Target, a rubredoxin-like domain-containing protein: MAQANRYICGSCGKAIVAWSDGNPYYIDNAGKKQYAHHPDHEKLDMCIGNDGEHMCLKCGAEFMVDSRTPIKACPKCAAREIADTCDLEGKRCPSCKSGVFECDTDYFCIS

Starting design, a 65-residue minibinder: NSKPNKDYSIPERIRILQGAYDYNDRHIQYYKRRYGPDYKSIALAYYQRLRRQAKRLIKLLRKKQ

Co-folded model of the target and the binder:
């Protein structure tokens, strides 16, 4: 069972919604990558990777990082300050650079 | 497919998240019993991530009670 968290910069209001389960994926019989939607156990056991949603804390770029080929730096600006979007609590906002992300406890979404 | 607008009280949200924690924890224990403590998989990591995130949100909500 997964949840979505909403993170909001306390200074500028920049917001993002992140699912706690990421994007698990498998390779189908035709050799194509398929994302497992809020997977049942059968599809989850087929999964070979997870594409995690990330944010660059320097430039604000959003991108996926494949668990099978992890990266150390933002693909746009090469900064090493990248974070999984589920781990944004307390991280400095890349938009305004003065506020921090806080979890919006008025947002409640579970699957 | 989820919708963010069900209006649950904080105690109700904590109960739901405790249920999610327990569900994900049961699956973690299944994999550890079945395959041993050094087992690694996307399925195990998935349940570990979900258990951790449920625990974190429960802690945040308890501070608001």

The site combined exposed nonpolar target residues, including Pro24, Leu44, Ile48 and Phe108, with polar ones such as Gln3, Ser20, Asp21, Asp87 and Thr105. The binder covered it with two helices and an N-terminal loop. All structures and binding effects described here were computed, and none was measured. Each candidate was compared with its parent, the best design up to that point.

The first candidate combined L17E, Y46F and R49H, and its predicted binding was weaker. In helix 1, Glu17 exchanged leucine's packing against target Phe108 for a hydrogen bond to target Gln3. In helix 2, Phe46 lacked the hydroxyl that had bonded to target Asp21, and His49 lost arginine's salt bridge to target Asp84. Any of these losses could have contributed.

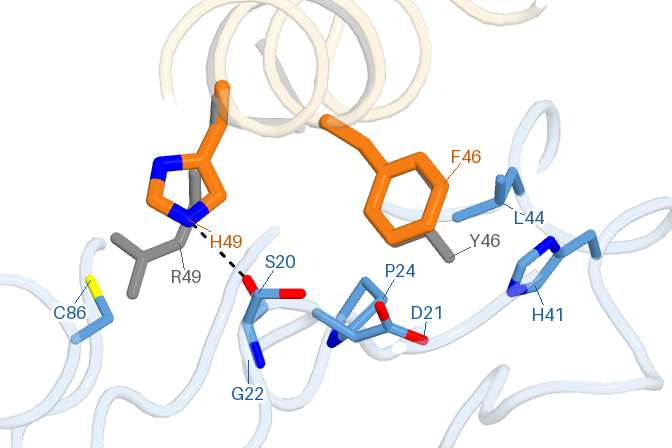
Y46F and R49H near target Ser20, Asp21, Leu44 and Cys86, with old side chains gray, new ones orange and target residues blue. The close-ups each come from a single predicted structure, whose polar contacts are dashed; the text counts only contacts that most of the models share.

R13Y, R49H and Q53Y together lowered predicted affinity sharply. Tyr13 still lay against target Phe108 but lost arginine's hydrogen bond to the backbone of target Thr105. His49 again lacked the salt bridge, and Tyr53 contacted target Cys86 while giving up glutamine's bonds to target Gln3 and Asp87. Removing two arginines beside an acidic surface was a plausible cause.

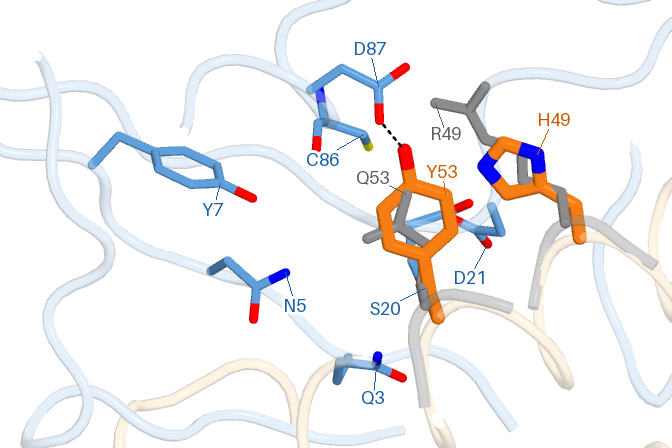
Q53Y and R49H beside target Gln3, Ser20, Cys86 and Asp87.

The calculation strongly disfavored the combination of N24Y, A43F and Y46R. Position 24 switched its hydrogen bond from target Met1 to Gln3, and the bulkier Phe43 met target Cys47, Ile48 and Gly49 instead of Leu44. Arg46 lay by target Ser20 and Asp21, without tyrosine's contacts to target Pro24, Pro39 and Leu44. The three effects could not be separated.

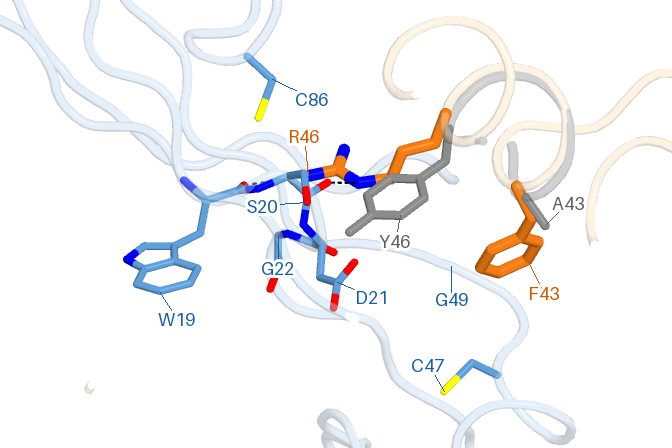
Y46R and A43F near target Ser20, Asp21, Cys47 and Gly49, with the old binder laid onto the new pose.

Y47E, in helix 2, left predicted binding about the same and was not retained. Tyr47 had bonded to target His41 and rested on target Leu44, whereas Glu47 bonded to target His38. The new polar contact may have offset the loss of the ring.

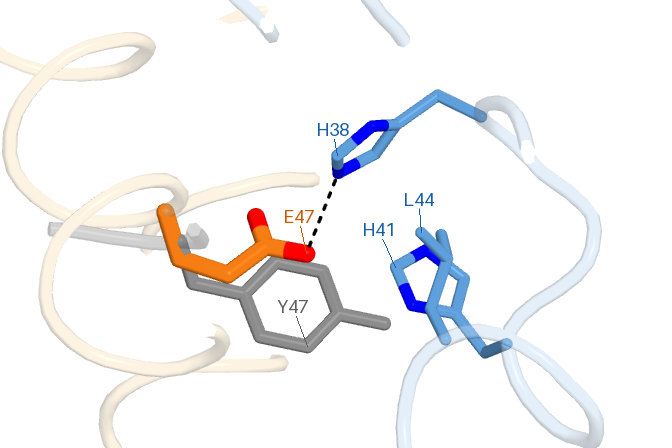
Y47E with target His38, His41 and Leu44.

Pairing N5T with L61A was predicted to be harmful. Loop position 5 only grazed target Phe108, whether as asparagine or as threonine. Near the end of helix 2, Ala61 no longer held the contact that leucine had made with target Thr105, making this truncation the likelier cause, although it was not tested alone.

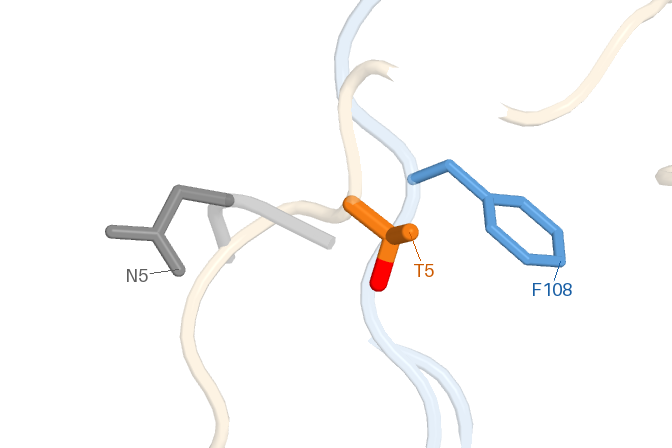
N5T next to target Phe108.

With Q53D the modelled interaction became stronger, and this candidate became the parent. Asp53, in the middle of helix 2, lost glutamine's hydrogen bond to target Asp87 but stayed against target Ser20 and added packing with target Gln3. Binder Arg52 now formed a salt bridge with target Asp87, and the backbone of binder Ala54 bonded to target Gln3. The shorter side chain may have helped by letting its neighbors engage, since it formed no salt bridge itself.

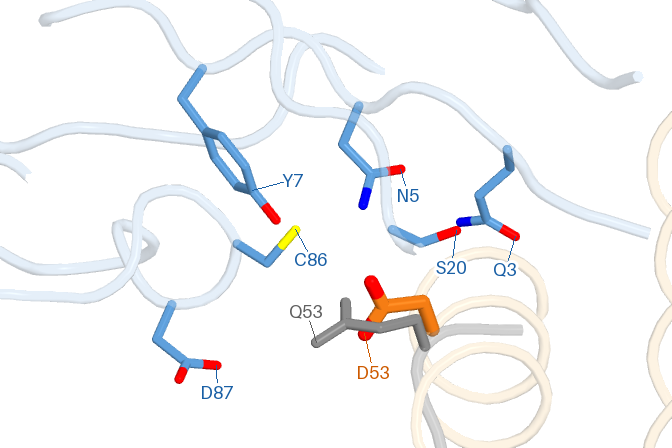
Q53D among target Gln3, Asn5, Ser20 and Asp87.

Predicted affinity fell with N5L and I42Y. Leu5 packed along target Asp106, Tyr107 and Phe108, while Tyr42 kept isoleucine's partners and added others, including a hydrogen bond to the backbone of target Asp21. However, the pose shifted, and binder Tyr8, Arg13 and Ile16 all came away from target Phe108. The local gains apparently did not repay that rearrangement.

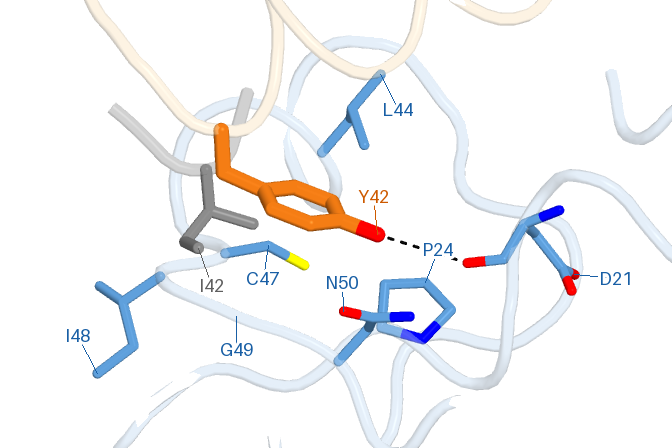
I42Y with target Asp21, Pro24, Leu44, Cys47 and Ile48.

L17V was predicted to be harmless but offered no clear gain, so the parent stood. Valine reached target Phe108 as leucine had, suggesting that a smaller nonpolar side chain sufficed at this point on helix 1.

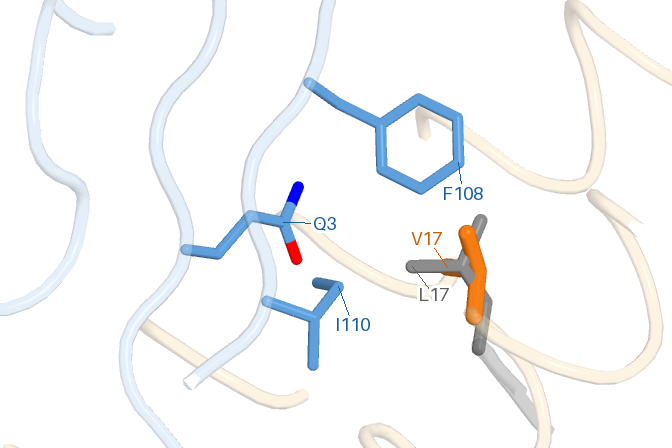
L17V near target Gln3, Phe108 and Ile110.

The calculation was indifferent to K64R, and lysine stayed. Close to the binder's C-terminus, Arg64 preserved the contacts with target Thr105 and added a bond to its backbone and a salt bridge to target Asp106. These brought no evident benefit, perhaps because polar contacts at a helix end compete with water.

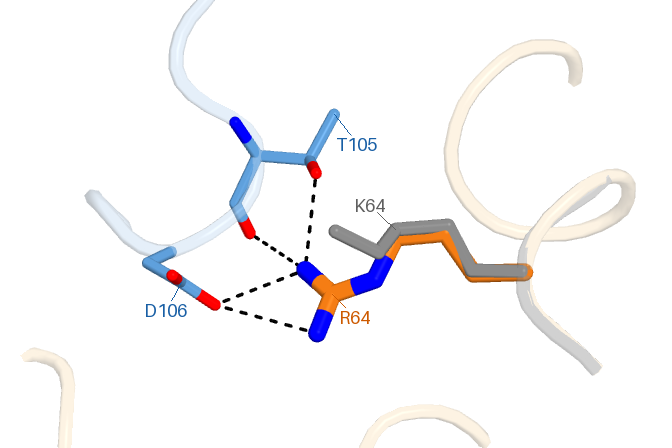
K64R beside target Thr105 and Asp106.

L57K made little difference to predicted affinity and was set aside. Leu57, in helix 2, had only brushed the target in this parent, whereas lysine formed hydrogen bonds to target Gln3 and Asn5. Meanwhile the binder lost the Arg52 salt bridge and the Ala54 bond that had accompanied Q53D, so gains and losses may have cancelled.

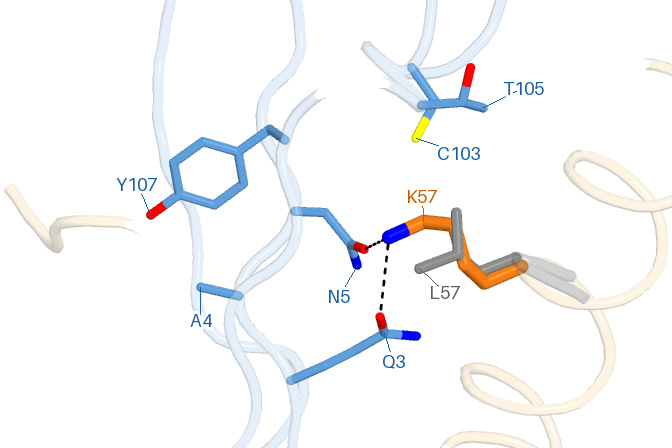
L57K with target Gln3, Asn5, Cys103 and Thr105.

N5F, L50N and R51K together gave stronger predicted binding, and all three were carried forward. Where Asn5 had made a backbone bond to target Phe108, Phe5 packed against target Asp106, Tyr107 and Phe108. The pose shifted, and binder Lys6 and Arg13 engaged target Asp106 through a backbone bond and a salt bridge, respectively. Asn50 traded leucine's packing around target Ser20 and Asp21 for hydrogen bonds to target Gln3 and Ser20, while position 51 had no lasting contact in either form. Anchoring of the loop by the ring was a reasonable explanation, though not an isolated one.

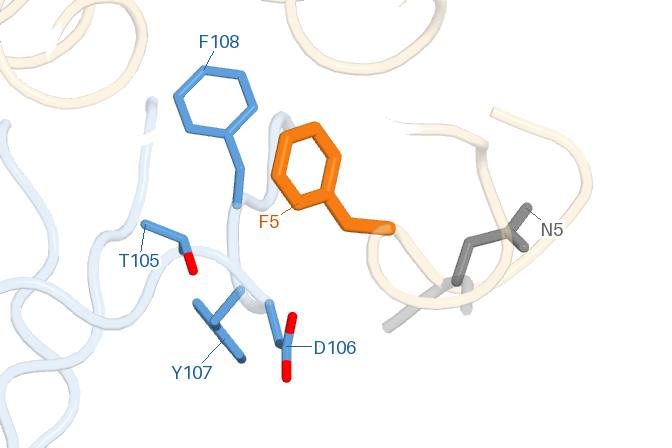
N5F near target Asp106, Tyr107 and Phe108, with the old binder laid onto the new pose.

The next candidate, L17V with N50L, raised predicted affinity and replaced the parent. Val17 maintained the contact with target Phe108. The restored Leu50 packed against target Gln3, Ser20 and Asp21, and nearby binder Ala43 and Tyr47 settled onto target Leu44. Because L17V alone had been neutral in an earlier parent, better packing at position 50 was the more probable source of the gain.

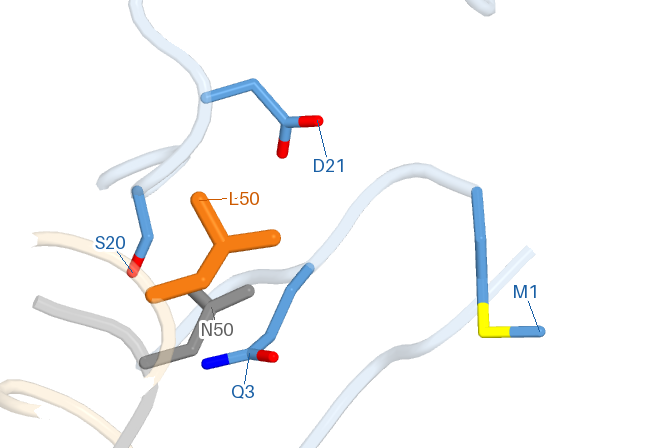
N50L among target Met1, Gln3, Ser20 and Asp21.

The modelled interaction was essentially unchanged by Y46F and L61M, and neither was kept. Phe46 lost the hydrogen bond to target Asp21 but still covered target Pro24 and Leu44, and Met61 took over leucine's contact with target Thr105. The tyrosine hydroxyl thus seemed dispensable, which pointed toward L17E or R49H as the liability in the first candidate.

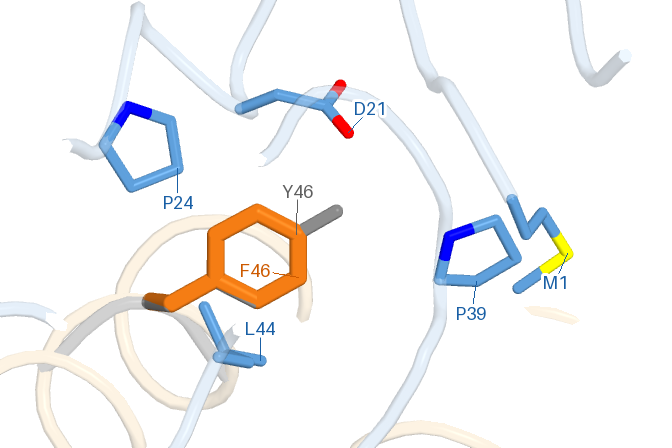
Y46F with target Asp21, Pro24, Pro39 and Leu44.

A20M was neither favored nor disfavored by the calculation, and alanine remained. Ala20 in helix 1 already touched target Phe108, and methionine extended that contact to target Met1 and Ile110. There appeared to be room for a longer side chain but little reward for filling it.

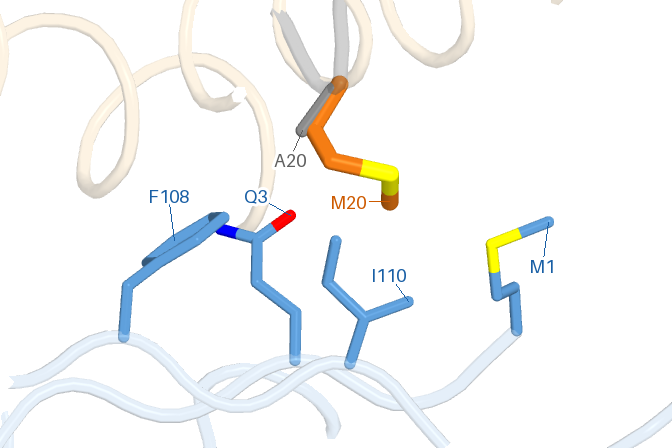
A20M near target Met1, Phe108 and Ile110.

Predicted binding was much weaker with F5N and L50N. Asn5 kept no stable hold on the target, and binder Lys6 and Arg13 lost their bonds to target Asp106. Asn50 formed hydrogen bonds to target Met1, Ser20 and Asp21 in place of leucine's packing. Since Asn50 had also been present in a favored candidate, the size of the drop suggested an important role for Phe5.

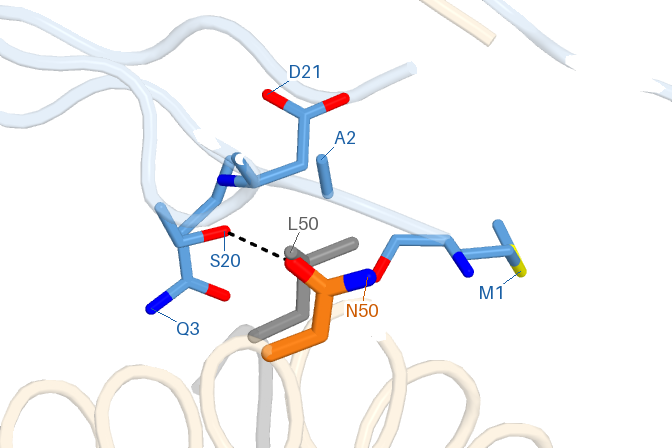
L50N beside target Met1, Ala2, Ser20 and Asp21.

A candidate carrying L50K, K51R and K64R roughly matched the parent in predicted affinity and was not adopted. Lys50 retained leucine's packing partners and added a salt bridge to target Asp21, so its long aliphatic stem may have stood in for leucine. Arg51 stayed clear of the target, and Arg64 again paired with target Asp106.

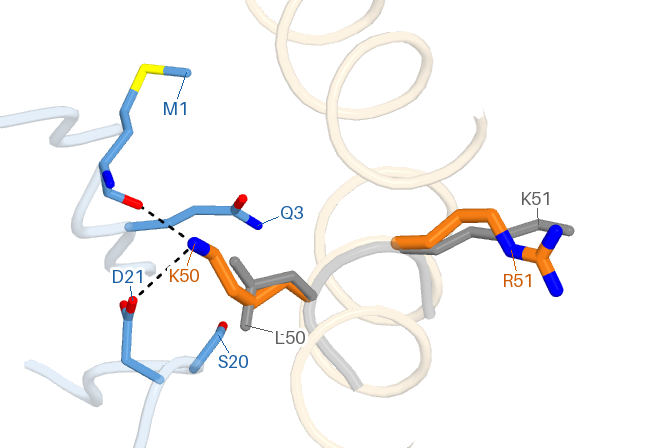
L50K and K51R shown with target Met1, Gln3, Ser20 and Asp21.

On its own, Y46R was predicted to be neutral, and tyrosine was retained. Arg46 gave up contact with target Pro24 and Pro39 but remained against target Leu44 and formed a salt bridge with target Asp21. The large penalty seen earlier therefore probably depended on N24Y, A43F or the different parent.

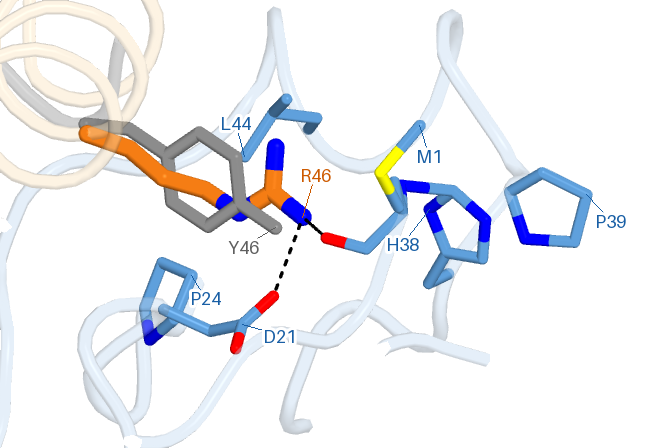
Y46R near target Asp21, Pro24, Pro39 and Leu44.

F5I with R49A greatly weakened the modelled interaction. Ile5 touched the same target residues as phenylalanine, yet binder Lys6 lost its backbone bond to target Asp106, and binder Ile16 and Ala20 left target Phe108. Ala49 lost arginine's hydrogen bond to the backbone of target Ser20 and scarcely reached that residue. A poorer fit of the branched side chain, the missing arginine or both could have been responsible.

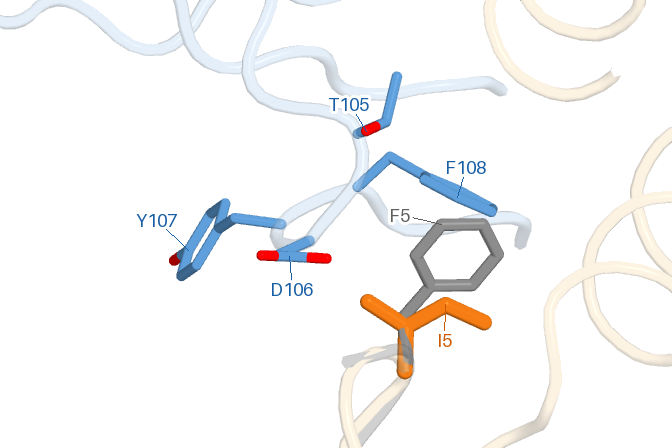
F5I with target Thr105, Asp106, Tyr107 and Phe108.

The best design overall carried N5F, L17V, R51K and Q53D. Its predicted binding was far stronger than that of the starting design, and its interface was modelled with confidence.

Final sequence: NSKPFKDYSIPERIRIVQGAYDYNDRHIQYYKRRYGPDYKSIALAYYQRLKRDAKRLIKLLRKKQ

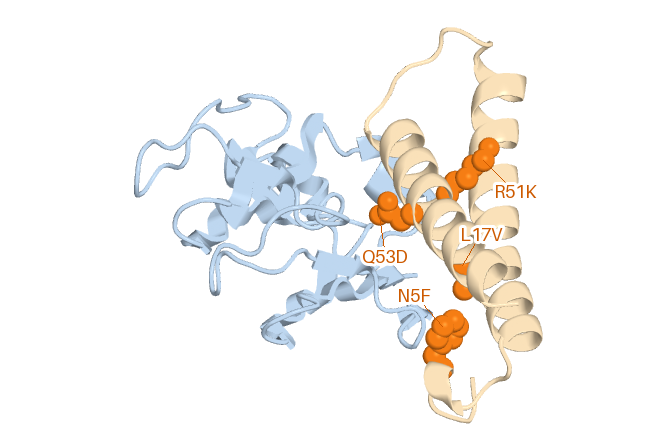
The whole final complex, with the target pale blue, the binder pale orange and the side chains that differ from the start as orange spheres.

Taken together, the predictions favored a binder that gripped the target segment from Thr105 to Phe108 while laying helix 2 across target Gln3, Ser20 and Asp21. At the first patch they preferred phenylalanine at binder position 5, with the Lys6 backbone and Arg13 engaging target Asp106, nonpolar residues at 16, 17 and 20 around target Phe108, and leucine or methionine at 61 against target Thr105. At the second they preferred aspartate over glutamine at 53, the only gain traced to a single replacement, and leucine or lysine at 50. Binder Arg52 and Arg56 paired with target Asp87, and Ile42 rested against target Cys47, Ile48 and Gly49. Position 46 accepted tyrosine, phenylalanine or arginine where the side chain still spanned target Asp21 and Leu44.

The calculation disfavored every candidate that removed binder Arg49, as well as those with glutamate at 17, alanine at 61, isoleucine in place of Phe5, or aromatic side chains at 13, 24, 42, 43 or 53. These are replacements to avoid, with the caveat that each was seen only alongside others. Extra polar contacts at 57 or 64 and extra bulk at 20 left predicted affinity about where it was.